Interviewer: The target is tRNA-specific adenosine deaminase from Flavobacteriales bacterium, and the binder is a 65-residue minibinder.

Target sequence: MAQELDKNTPKQIAEDERFMRMALLEAEEAGAIDEVPVGAVIVSRGSVIARGHNLCERLRDFTAHAEMQAFTSASEFVGGKFLDECTLYVTLEPCPMCAGAGFWTRIGRIVYGAKDLKRGYGRWIVSPEKEGHGGQVGENGLLHPKTLVTSGILEKECSQLVKDFFVSKRLKNTK

Starting binder sequence: MTPEEAFRSARNPTELFAAMEAAIEAYDASGGPRDSAERRRLRALYREAERLHIRQVIREFRRSR

Modelled complex:
């Protein structure tokens, strides 16, 4: 990702970690109800204005990701205005759908914890210098060109929650 | 200041957010099982502070429009 490794000040990193811990609490809530443990909060001007966690099983809706819940709530908060002054904190790298929602809402910044090599939007991003074939996505990929990205905030904690969940699910589904 | 003291003394969105931070910081530091009494107490405190914080932030945002 072209902007995923911003070099932030220690103060900014500490702030990002505090908000990511709030997103992590949402992720734990999802895990406690047997949902994929992904959580999100959206922040505007230092205040949390929305939160969400994965609800795909509960709502019987495979698009009911943490980010989608948070985006819908934040959009209601701002009265349908763009989210260009807002930051999304999400514990797992957004999928292509949620990255696209970030595009439509013009989310100002996305901060995520753990990478998702299989389902994360980053899988679809190629450098213009790499000669991929059809289906190439530009430098920001699915995100709005002005959206800033920071990755790796509380990565170990975010990654461990997801790993433990899928290990547990695989064991329960094995006959 | 304990998370409970921060919450009880909070009178505005900034102080409610500080109460949220105190609770989540204590939750992270506790290290125990999610369903321990201590962790349940800290989550409940966080959620109540969050509920009040978001409510006041929304109210203030809409007044400024």
């Amino acid at each position: 990702m072209a902007q995923e490794l911003d070099k932030n000040t220690p103060k900014q990193i500490a702030e990002d970690e505090r908000f990511m811990r709030m997103a992590l609490l949402e992720a734990e809530e999802a895990g406690a109800i047997d949902e994929v443990p992904v959580g999100a909060v959206i922040v505007s001007r230092g205040s949390v204005i929305a939160r969400g966690h994965n609800l795909c099983e509960r709502l019987r809706d495979f698009t009911a990701h943490a980010e989608m819940q948070a985006f819908t709530s934040a959009s209601e908060f701002v009265g349908g205005k763009f989210l260009d002054e807002c930051t999304l904190y999400v514990t797992l790298e957004p999928c292509p759908m949620c990255a696209g929602a970030g595009f439509w809402t013009r989310i100002g910044r996305i901060v995520y914890g753990a990478k998702d090599l299989k389902r994360g939007y980053g899988r679809w991003i190629v450098s213009p210098e790499k000669e991929g074939h059809g289906g190439q996505v530009g430098e920001n990929g699915l995100l709005h060109p002005k959206t800033l990205v920071t990755s790796g905030i509380l990565e170990k904690e975010c990654s461990q929650l997801v790993k433990d969940f899928f290990v547990s699910k695989r064991l329960k589904n094995t006959k | 200041m304990t998370p409970e003291e921060a919450f009880r003394s909070a009178r505005n969105p900034t102080e409610l957010f500080a109460a949220m931070e105190a609770a989540i910081e204590a939750y992270d530091a506790s290290g125990g099982p999610r369903d321990s009494a201590e962790r349940r107490r800290l989550r409940a405190l966080y959620r109540e502070a969050e509920r009040l914080h978001i409510r006041q932030v929304i109210r203030e945002f809409r007044r400024s429009r």

Nothing here has been measured in a lab: the structures are modelled, and each effect is called from a structure prediction model's score for the interface. The first mutant has arginine in place of Glu21, on the binder's second helix. What does it do?

Designer: It is predicted to be strongly harmful, so the starting design remains the working design. Glu21 lies against the target's Arg18, a helix residue, and forms a salt bridge with it. With arginine there, the model no longer settles on a trustworthy placement, so any new contacts are unknown. The likely reason is charge: a favorable pairing becomes two positive groups facing each other.

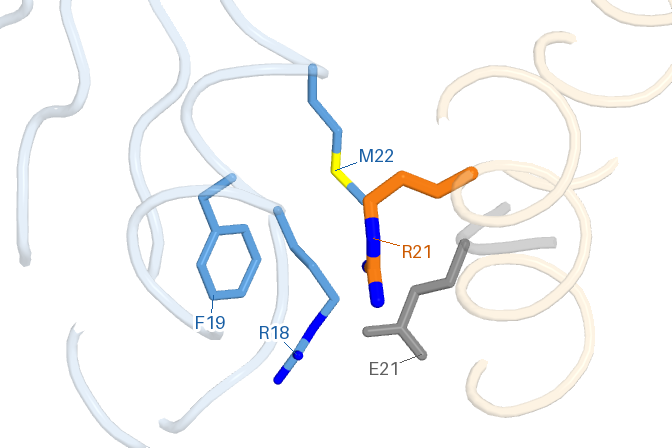
Arginine (orange) in place of the binder's Glu21 (gray), laid onto the earlier design's pose, with the target's Arg18, Phe19 and Met22 in blue. Throughout, dashed lines are the polar contacts of just the one model drawn; the description keeps to bonds found in a majority of the models.

Interviewer: The next mutant moves to the third helix, with leucine in place of Tyr46. How does it fare?

Designer: It comes out far behind in the prediction, and the working design is unchanged. Tyr46 rests on two greasy residues of a target helix, Met22 and Leu25. Leucine is greasy too, yet the model loses its grip on how the mutant would sit. Perhaps the smaller, non-aromatic side chain cannot replace the broad face of the ring.

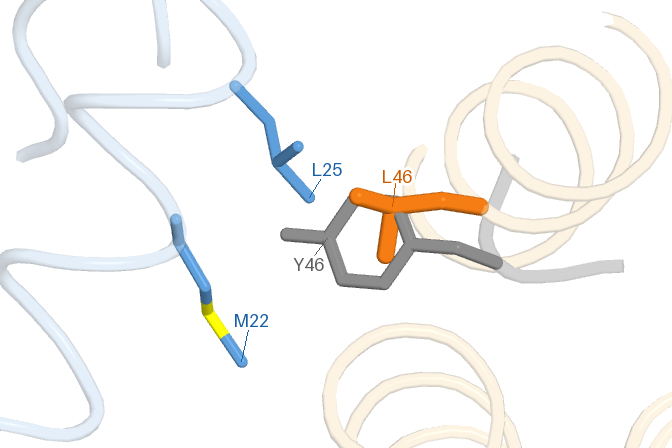
Leucine in place of the binder's Tyr46, with the target's Met22 and Leu25.

Interviewer: Now a loop position: serine in place of Arg34. What happens to predicted binding?

Designer: The mutation is predicted to impair it, by a clear margin though not as drastically as the previous two, and it is not kept. Arg34 lies along the target's Glu28, Glu29 and Ala32 and makes a salt bridge with Glu28. The mutant has no reliable modelled placement. Serine is short and uncharged, so the probable cost is the attraction to that acidic stretch.

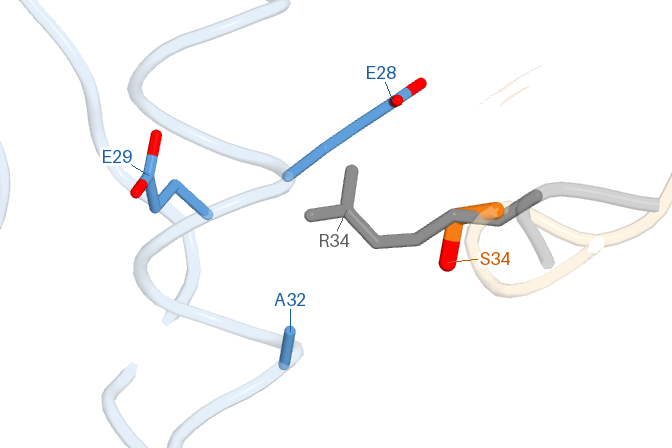
Serine in place of the binder's Arg34, with the target's Glu28, Glu29 and Ala32.

Interviewer: Same position, different chemistry: valine in place of Arg34. Is that mutation helpful or harmful?

Designer: Harmful, and by a large margin in the prediction, so Arg34 stays. The contacts at stake are the same ones, with Glu28, Glu29 and Ala32 of the target, and again the model offers no dependable pose. Valine also lacks the positive charge, and it is nonpolar as well, which is probably a poor match for two glutamates.

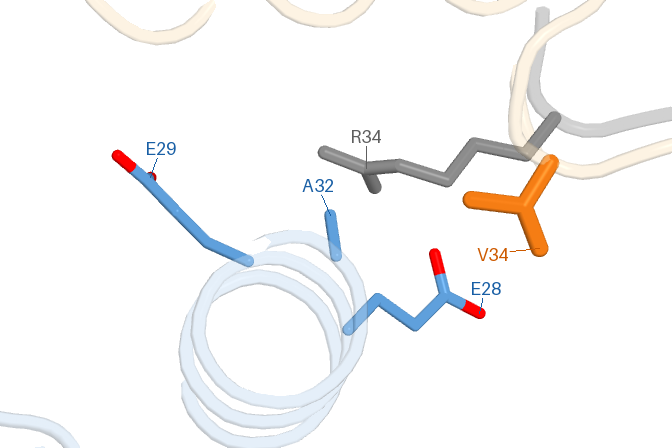
Valine in place of the binder's Arg34, with the target's Glu28, Glu29 and Ala32.

Interviewer: Back on the second helix, the next mutant has lysine in place of Tyr27. What is the call?

Designer: Predicted binding is badly impaired, and the mutation is dropped. Tyr27 covers the target's Leu25 and also touches Glu28, with a hydrogen bond to it. Lysine could in principle be drawn to Glu28, but the model finds no convincing arrangement for it. A plausible reading is that charge does not make up for losing an aromatic ring beside Leu25.

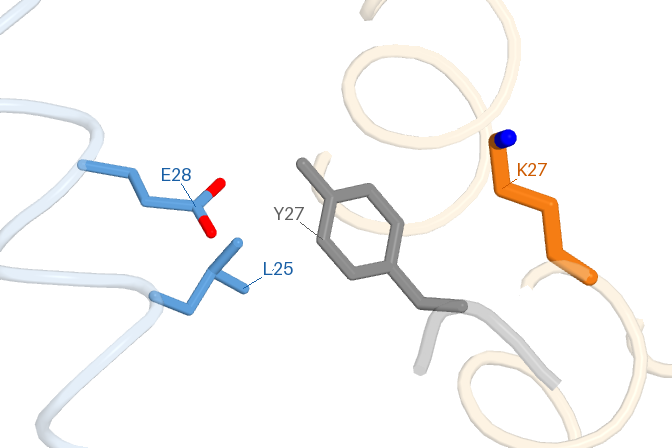
Lysine in place of the binder's Tyr27, laid onto the earlier design's pose, with the target's Leu25 and Glu28.

Interviewer: And arginine in place of Tyr27, which is also positive but larger?

Designer: That mutant also falls far behind in the prediction, leaving the working design as it was. The old contacts are those just described: Leu25 under the ring, Glu28 at its polar end. Arginine's placement is uncertain too. Its extra size and its charge near Glu28 do not rescue it, which fits the idea that the ring itself matters here.

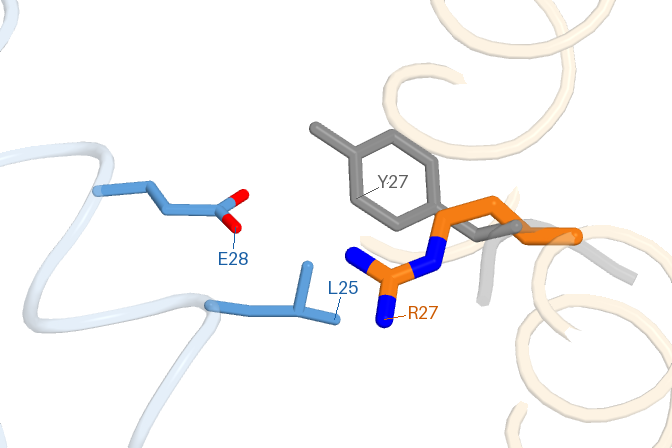
Arginine in place of the binder's Tyr27, with the target's Leu25 and Glu28.

Interviewer: Further along the third helix, the next mutant has tyrosine in place of Ile58. Does it change the picture?

Designer: It does: the mutation is predicted to be helpful, by a clear margin, and this mutant becomes the working design. Ile58 sits against the target's Phe77, a helix residue, and Tyr58 keeps that contact. An aromatic side chain probably covers Phe77 more fully than isoleucine does. Contacts shift elsewhere as well. Binder Arg34 reaches the target's Leu161 and forms a salt bridge with Asp164, while Arg43 now touches Glu28. In exchange, Arg47 loses its salt bridge with Glu29, and His53 loses Ser47.

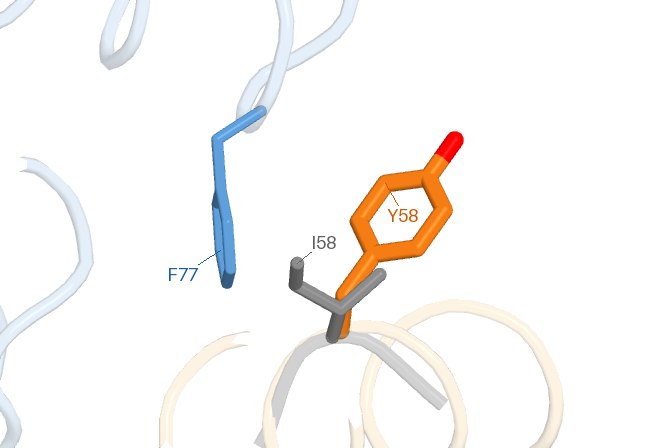
Tyrosine in place of the binder's Ile58, with the target's Phe77.

Interviewer: Starting from that design, the next mutant has glutamine in place of Tyr27. How does an uncharged polar side chain do?

Designer: Very poorly: it is predicted to be harmful on a large scale, and Tyr27 is retained. Glutamine can form hydrogen bonds, so a partner for Glu28 remains possible on paper, but the modelled placement is not trustworthy. Like lysine and arginine, it has no ring to lay against Leu25, and that shared lack is the simplest explanation for all three.

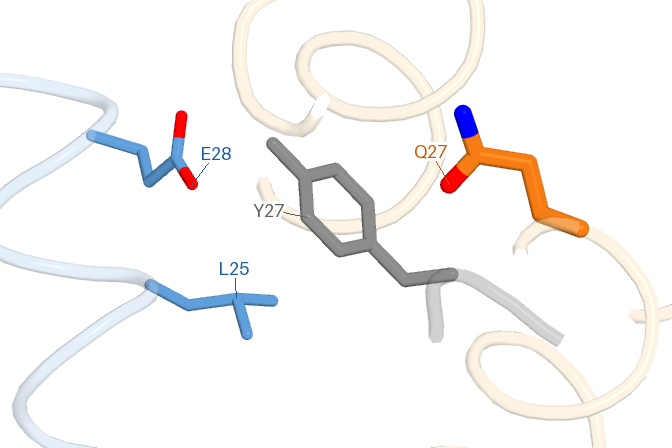
Glutamine in place of the binder's Tyr27, laid onto the earlier design's pose, with the target's Leu25 and Glu28.

Interviewer: What about glycine in place of Arg43, on the third helix?

Designer: That comes out far behind in the prediction, and the working design keeps its arginine. Arg43 touches the target's Glu28 and makes a salt bridge with Glu29. Glycine has no side chain to do either, and it holds no lasting contact with the target. Nearby, Arg47 picks up a salt bridge with Glu29 and His53 regains Ser47, but Arg47 gives up its contacts with the target's Arg51. The neighbors' gains evidently do not compensate, probably because a positive charge beside the glutamates has gone.

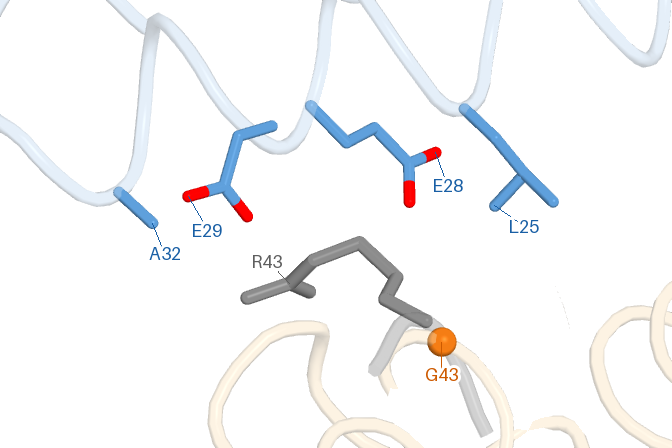
Glycine in place of the binder's Arg43, with the target's Leu25, Glu28, Glu29 and Ala32.

Interviewer: The next mutant has serine in place of Ile24, on the second helix. What does the prediction say?

Designer: It says the mutation is harmful, and strongly so; Ile24 stays. This isoleucine nestles among the target's Arg21, Met22 and Leu25, in a largely greasy patch of helix. Serine is small and polar, and with it the model cannot place the binder confidently. Losing nonpolar surface against Met22 and Leu25 is the likely cost.

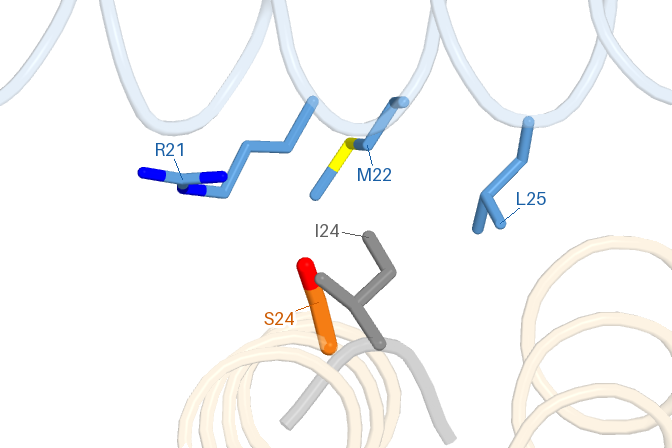
Serine in place of the binder's Ile24, with the target's Arg21, Met22 and Leu25.

Interviewer: On the third helix again, arginine in place of Val57. How does that one go?

Designer: Predicted binding is severely impaired, so the mutation is not carried forward. Val57 is a compact, greasy side chain touching Ser47, on a target strand, and Phe77, on a helix. The mutant's own contacts cannot be read with any confidence. Arginine is much longer and carries a charge, and both features probably sit badly where a small nonpolar group had been.

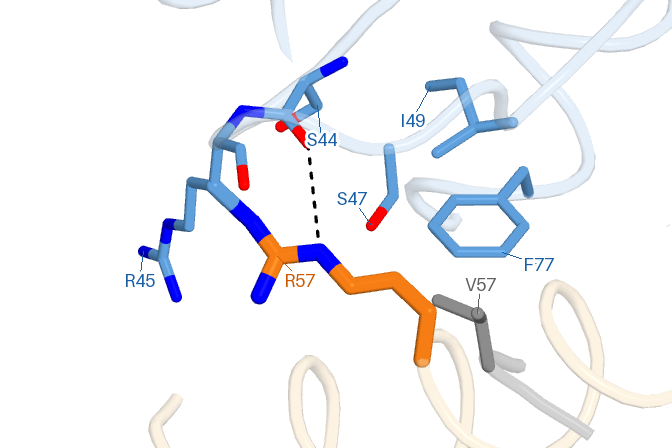
Arginine in place of the binder's Val57, with the target's Ser44, Arg45, Ser47, Ile49 and Phe77.

Interviewer: Position 21 comes up again, this time with leucine in place of Glu21. What is the outcome?

Designer: The mutant comes out clearly ahead in the prediction and becomes the working design. Glu21 has a salt bridge with the target's Arg18. Leu21 gives that up but lies against both Arg18 and Met22, so added nonpolar contact with Met22 may be what pays. The change has side effects: Arg34 loses its contacts with Leu161 and Asp164, and Arg43 no longer touches Glu28. Those contacts came in with Tyr58, and their loss does not prevent the predicted gain.

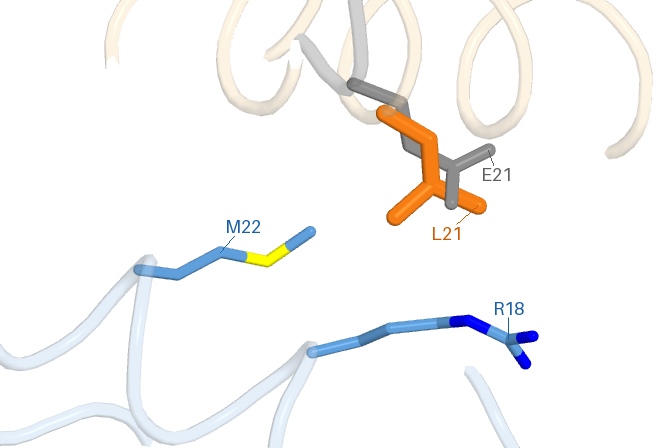
Leucine in place of the binder's Glu21, with the target's Arg18 and Met22.

Interviewer: Now phenylalanine in place of Tyr46, which amounts to removing a hydroxyl group. Does it matter?

Designer: Hardly at all: the mutation is predicted to be harmless, about level with the working design, which therefore keeps its tyrosine. Phe46 touches the same two target residues as before, Met22 and Leu25. Since the ring remains and only the hydroxyl goes, the ring is probably the part that counts.

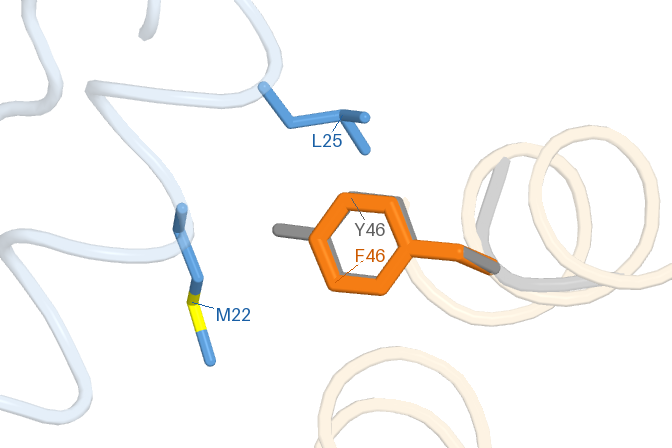
Phenylalanine in place of the binder's Tyr46, with the target's Met22 and Leu25.

Interviewer: And methionine in place of Tyr46, a long, flexible, greasy side chain?

Designer: It is predicted to be harmful, with a large drop, and is set aside. Tyr46's partners are again Met22 and Leu25, and the methionine version has no placement worth trusting. Leucine and methionine both fail here while phenylalanine holds level, which suggests that greasiness alone is not enough and an aromatic ring is needed.

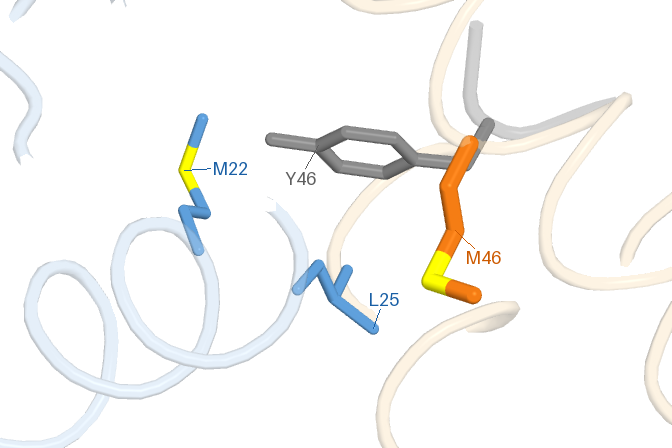
Methionine in place of the binder's Tyr46, with the target's Met22 and Leu25.

Interviewer: The next mutant has tyrosine in place of Glu50, on the third helix. Where does it land?

Designer: Far behind the working design in the prediction, so Glu50 remains. This glutamate forms a salt bridge with Arg51, on a target strand, although it also has the target's Glu26, a like charge, close by. The model gives no clear position for the tyrosine. Tyrosine is neutral, so the loss of the charge pairing with Arg51 is the probable culprit.

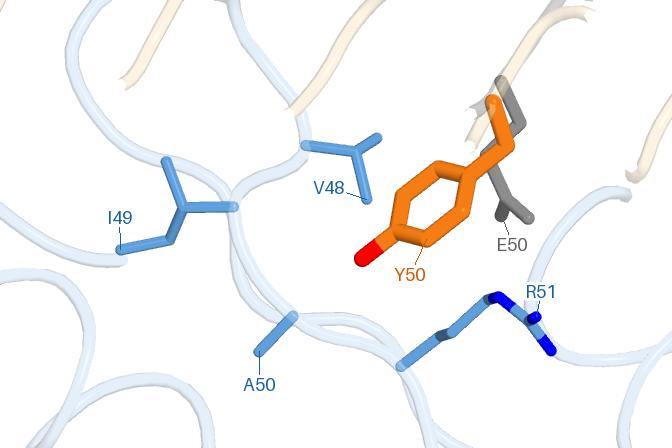
Tyrosine in place of the binder's Glu50, with the target's Val48, Ile49, Ala50 and Arg51.

Interviewer: Near the start of the second helix, leucine in place of Phe17. Helpful, harmless or harmful?

Designer: Helpful, by a clear margin in the prediction, and the mutant becomes the working design. Phe17 touches the target's Phe19 and Met22; Leu17 keeps only Phe19. Away from the mutation, His53 gains contact with Val48 and a hydrogen bond to that residue's backbone, while Asp28 sits less closely against Arg21. The local contacts do not explain the gain. The new ones at His53 may contribute, but nothing here isolates them.

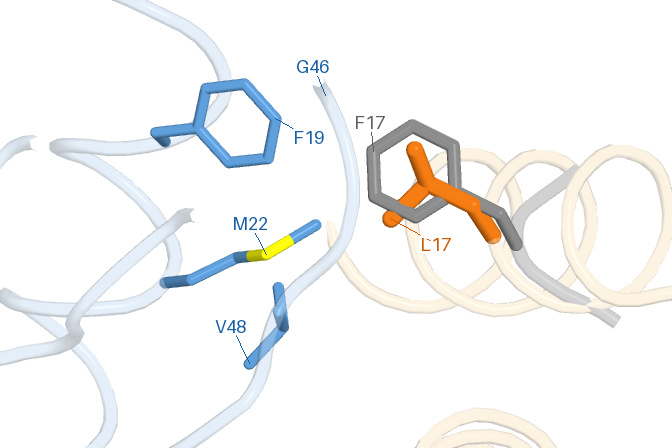
Leucine in place of the binder's Phe17, with the target's Phe19, Met22, Gly46 and Val48.

Interviewer: Position 21 once more: aspartate in place of Leu21. Does restoring a negative charge change anything?

Designer: Not noticeably: the mutant is rated about equal to the working design, which keeps Leu21. Leucine touches the target's Arg18 and Met22. Aspartate drops Met22 but forms a salt bridge with Arg18, so one kind of contact may simply be traded for another. Around it, Leu17 also reaches Arg18, and Ile24 loses its contact with Leu25.

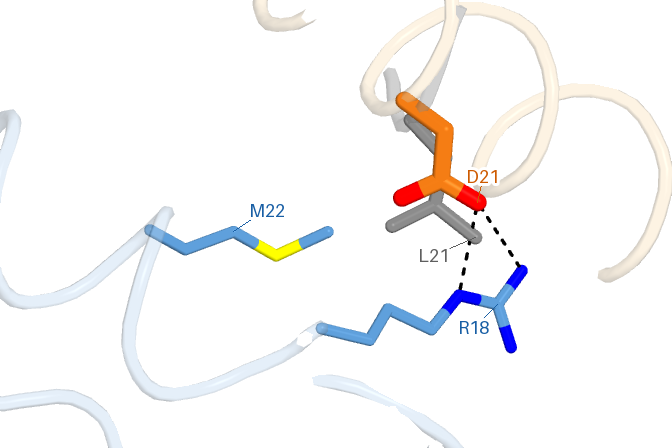
Aspartate in place of the binder's Leu21, with the target's Arg18 and Met22.

Interviewer: Next, asparagine in place of Asp35, in the loop. What does that do?

Designer: It is predicted to impair binding severely, and the working design keeps Asp35. Neither side chain has a lasting contact with the target, so direct contacts do not explain the result. The change is felt elsewhere: Leu17 loses Phe19, Met20 loses Met22 and Ile24 loses Arg21, while binder Glu25 pairs with Arg21 and Arg39 with Glu28. The binder seems to sit differently, but why losing this one charge would cause that is unclear.

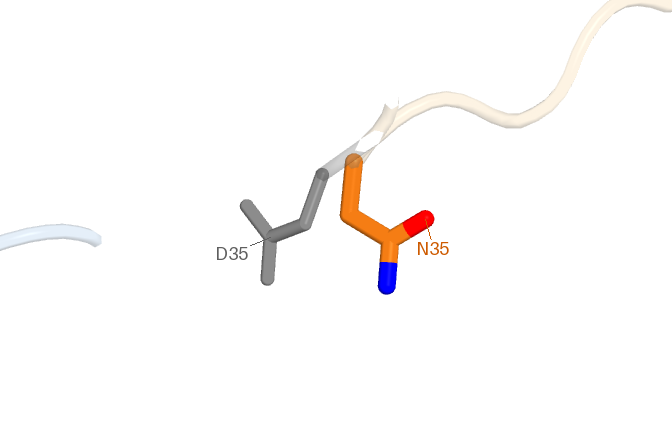
Asparagine in place of the binder's Asp35, with the old binder laid onto the new pose and no target residue close enough to be drawn.

Interviewer: Which design stands as the overall best, then?

Designer: The one carrying Leu17, Leu21 and Tyr58. It is predicted to be far better than the starting design, and its modelled interface is a confident one.

Final binder sequence: MTPEEAFRSARNPTELLAAMLAAIEAYDASGGPRDSAERRRLRALYREAERLHIRQVYREFRRSR

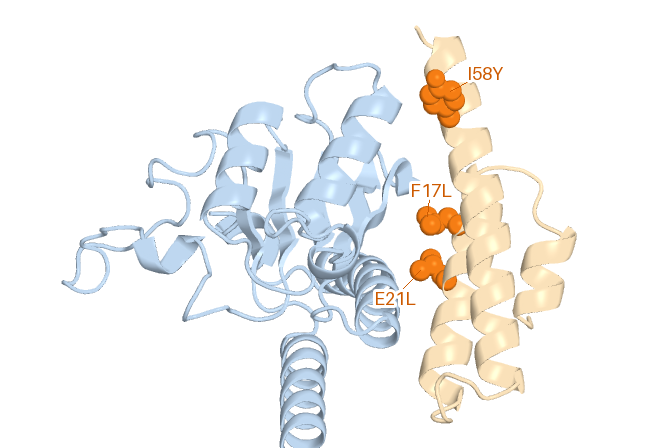
The whole final complex, with the target in pale blue, the binder in pale orange, and the side chains that differ from the start, Leu17, Leu21 and Tyr58, as orange spheres.

Interviewer: What does this target want from a binder?

Designer: The predictions favor a greasy, partly aromatic center with charges matched around it. Against the target's Met22 and Leu25, position 46 needs an aromatic ring: tyrosine and phenylalanine rate alike, while leucine and methionine fail. Position 27 also favors tyrosine over the three polar or charged replacements tried, and position 24 favors isoleucine over serine.

At the Phe77 end, tyrosine is preferred to isoleucine at position 58, and a compact, nonpolar valine to arginine at position 57. Position 17 favors leucine over phenylalanine, for reasons the contacts leave open.

For charge, the target's Glu28 and Glu29 favor arginine at positions 34 and 43, and its Arg51 favors glutamate at position 50. Beside Arg18, position 21 accepts leucine or aspartate about equally. Leucine beats glutamate there, and arginine is the one to avoid. Arg47 and His53 also make contacts in the final model, but neither was varied, so their importance is untested.

What to avoid, then, is a positive charge facing Arg18, polar replacements in the greasy center, and the loss of charges that pair with the target. Asp35 adds a caution: a residue that touches nothing on the target can still matter a great deal in the prediction.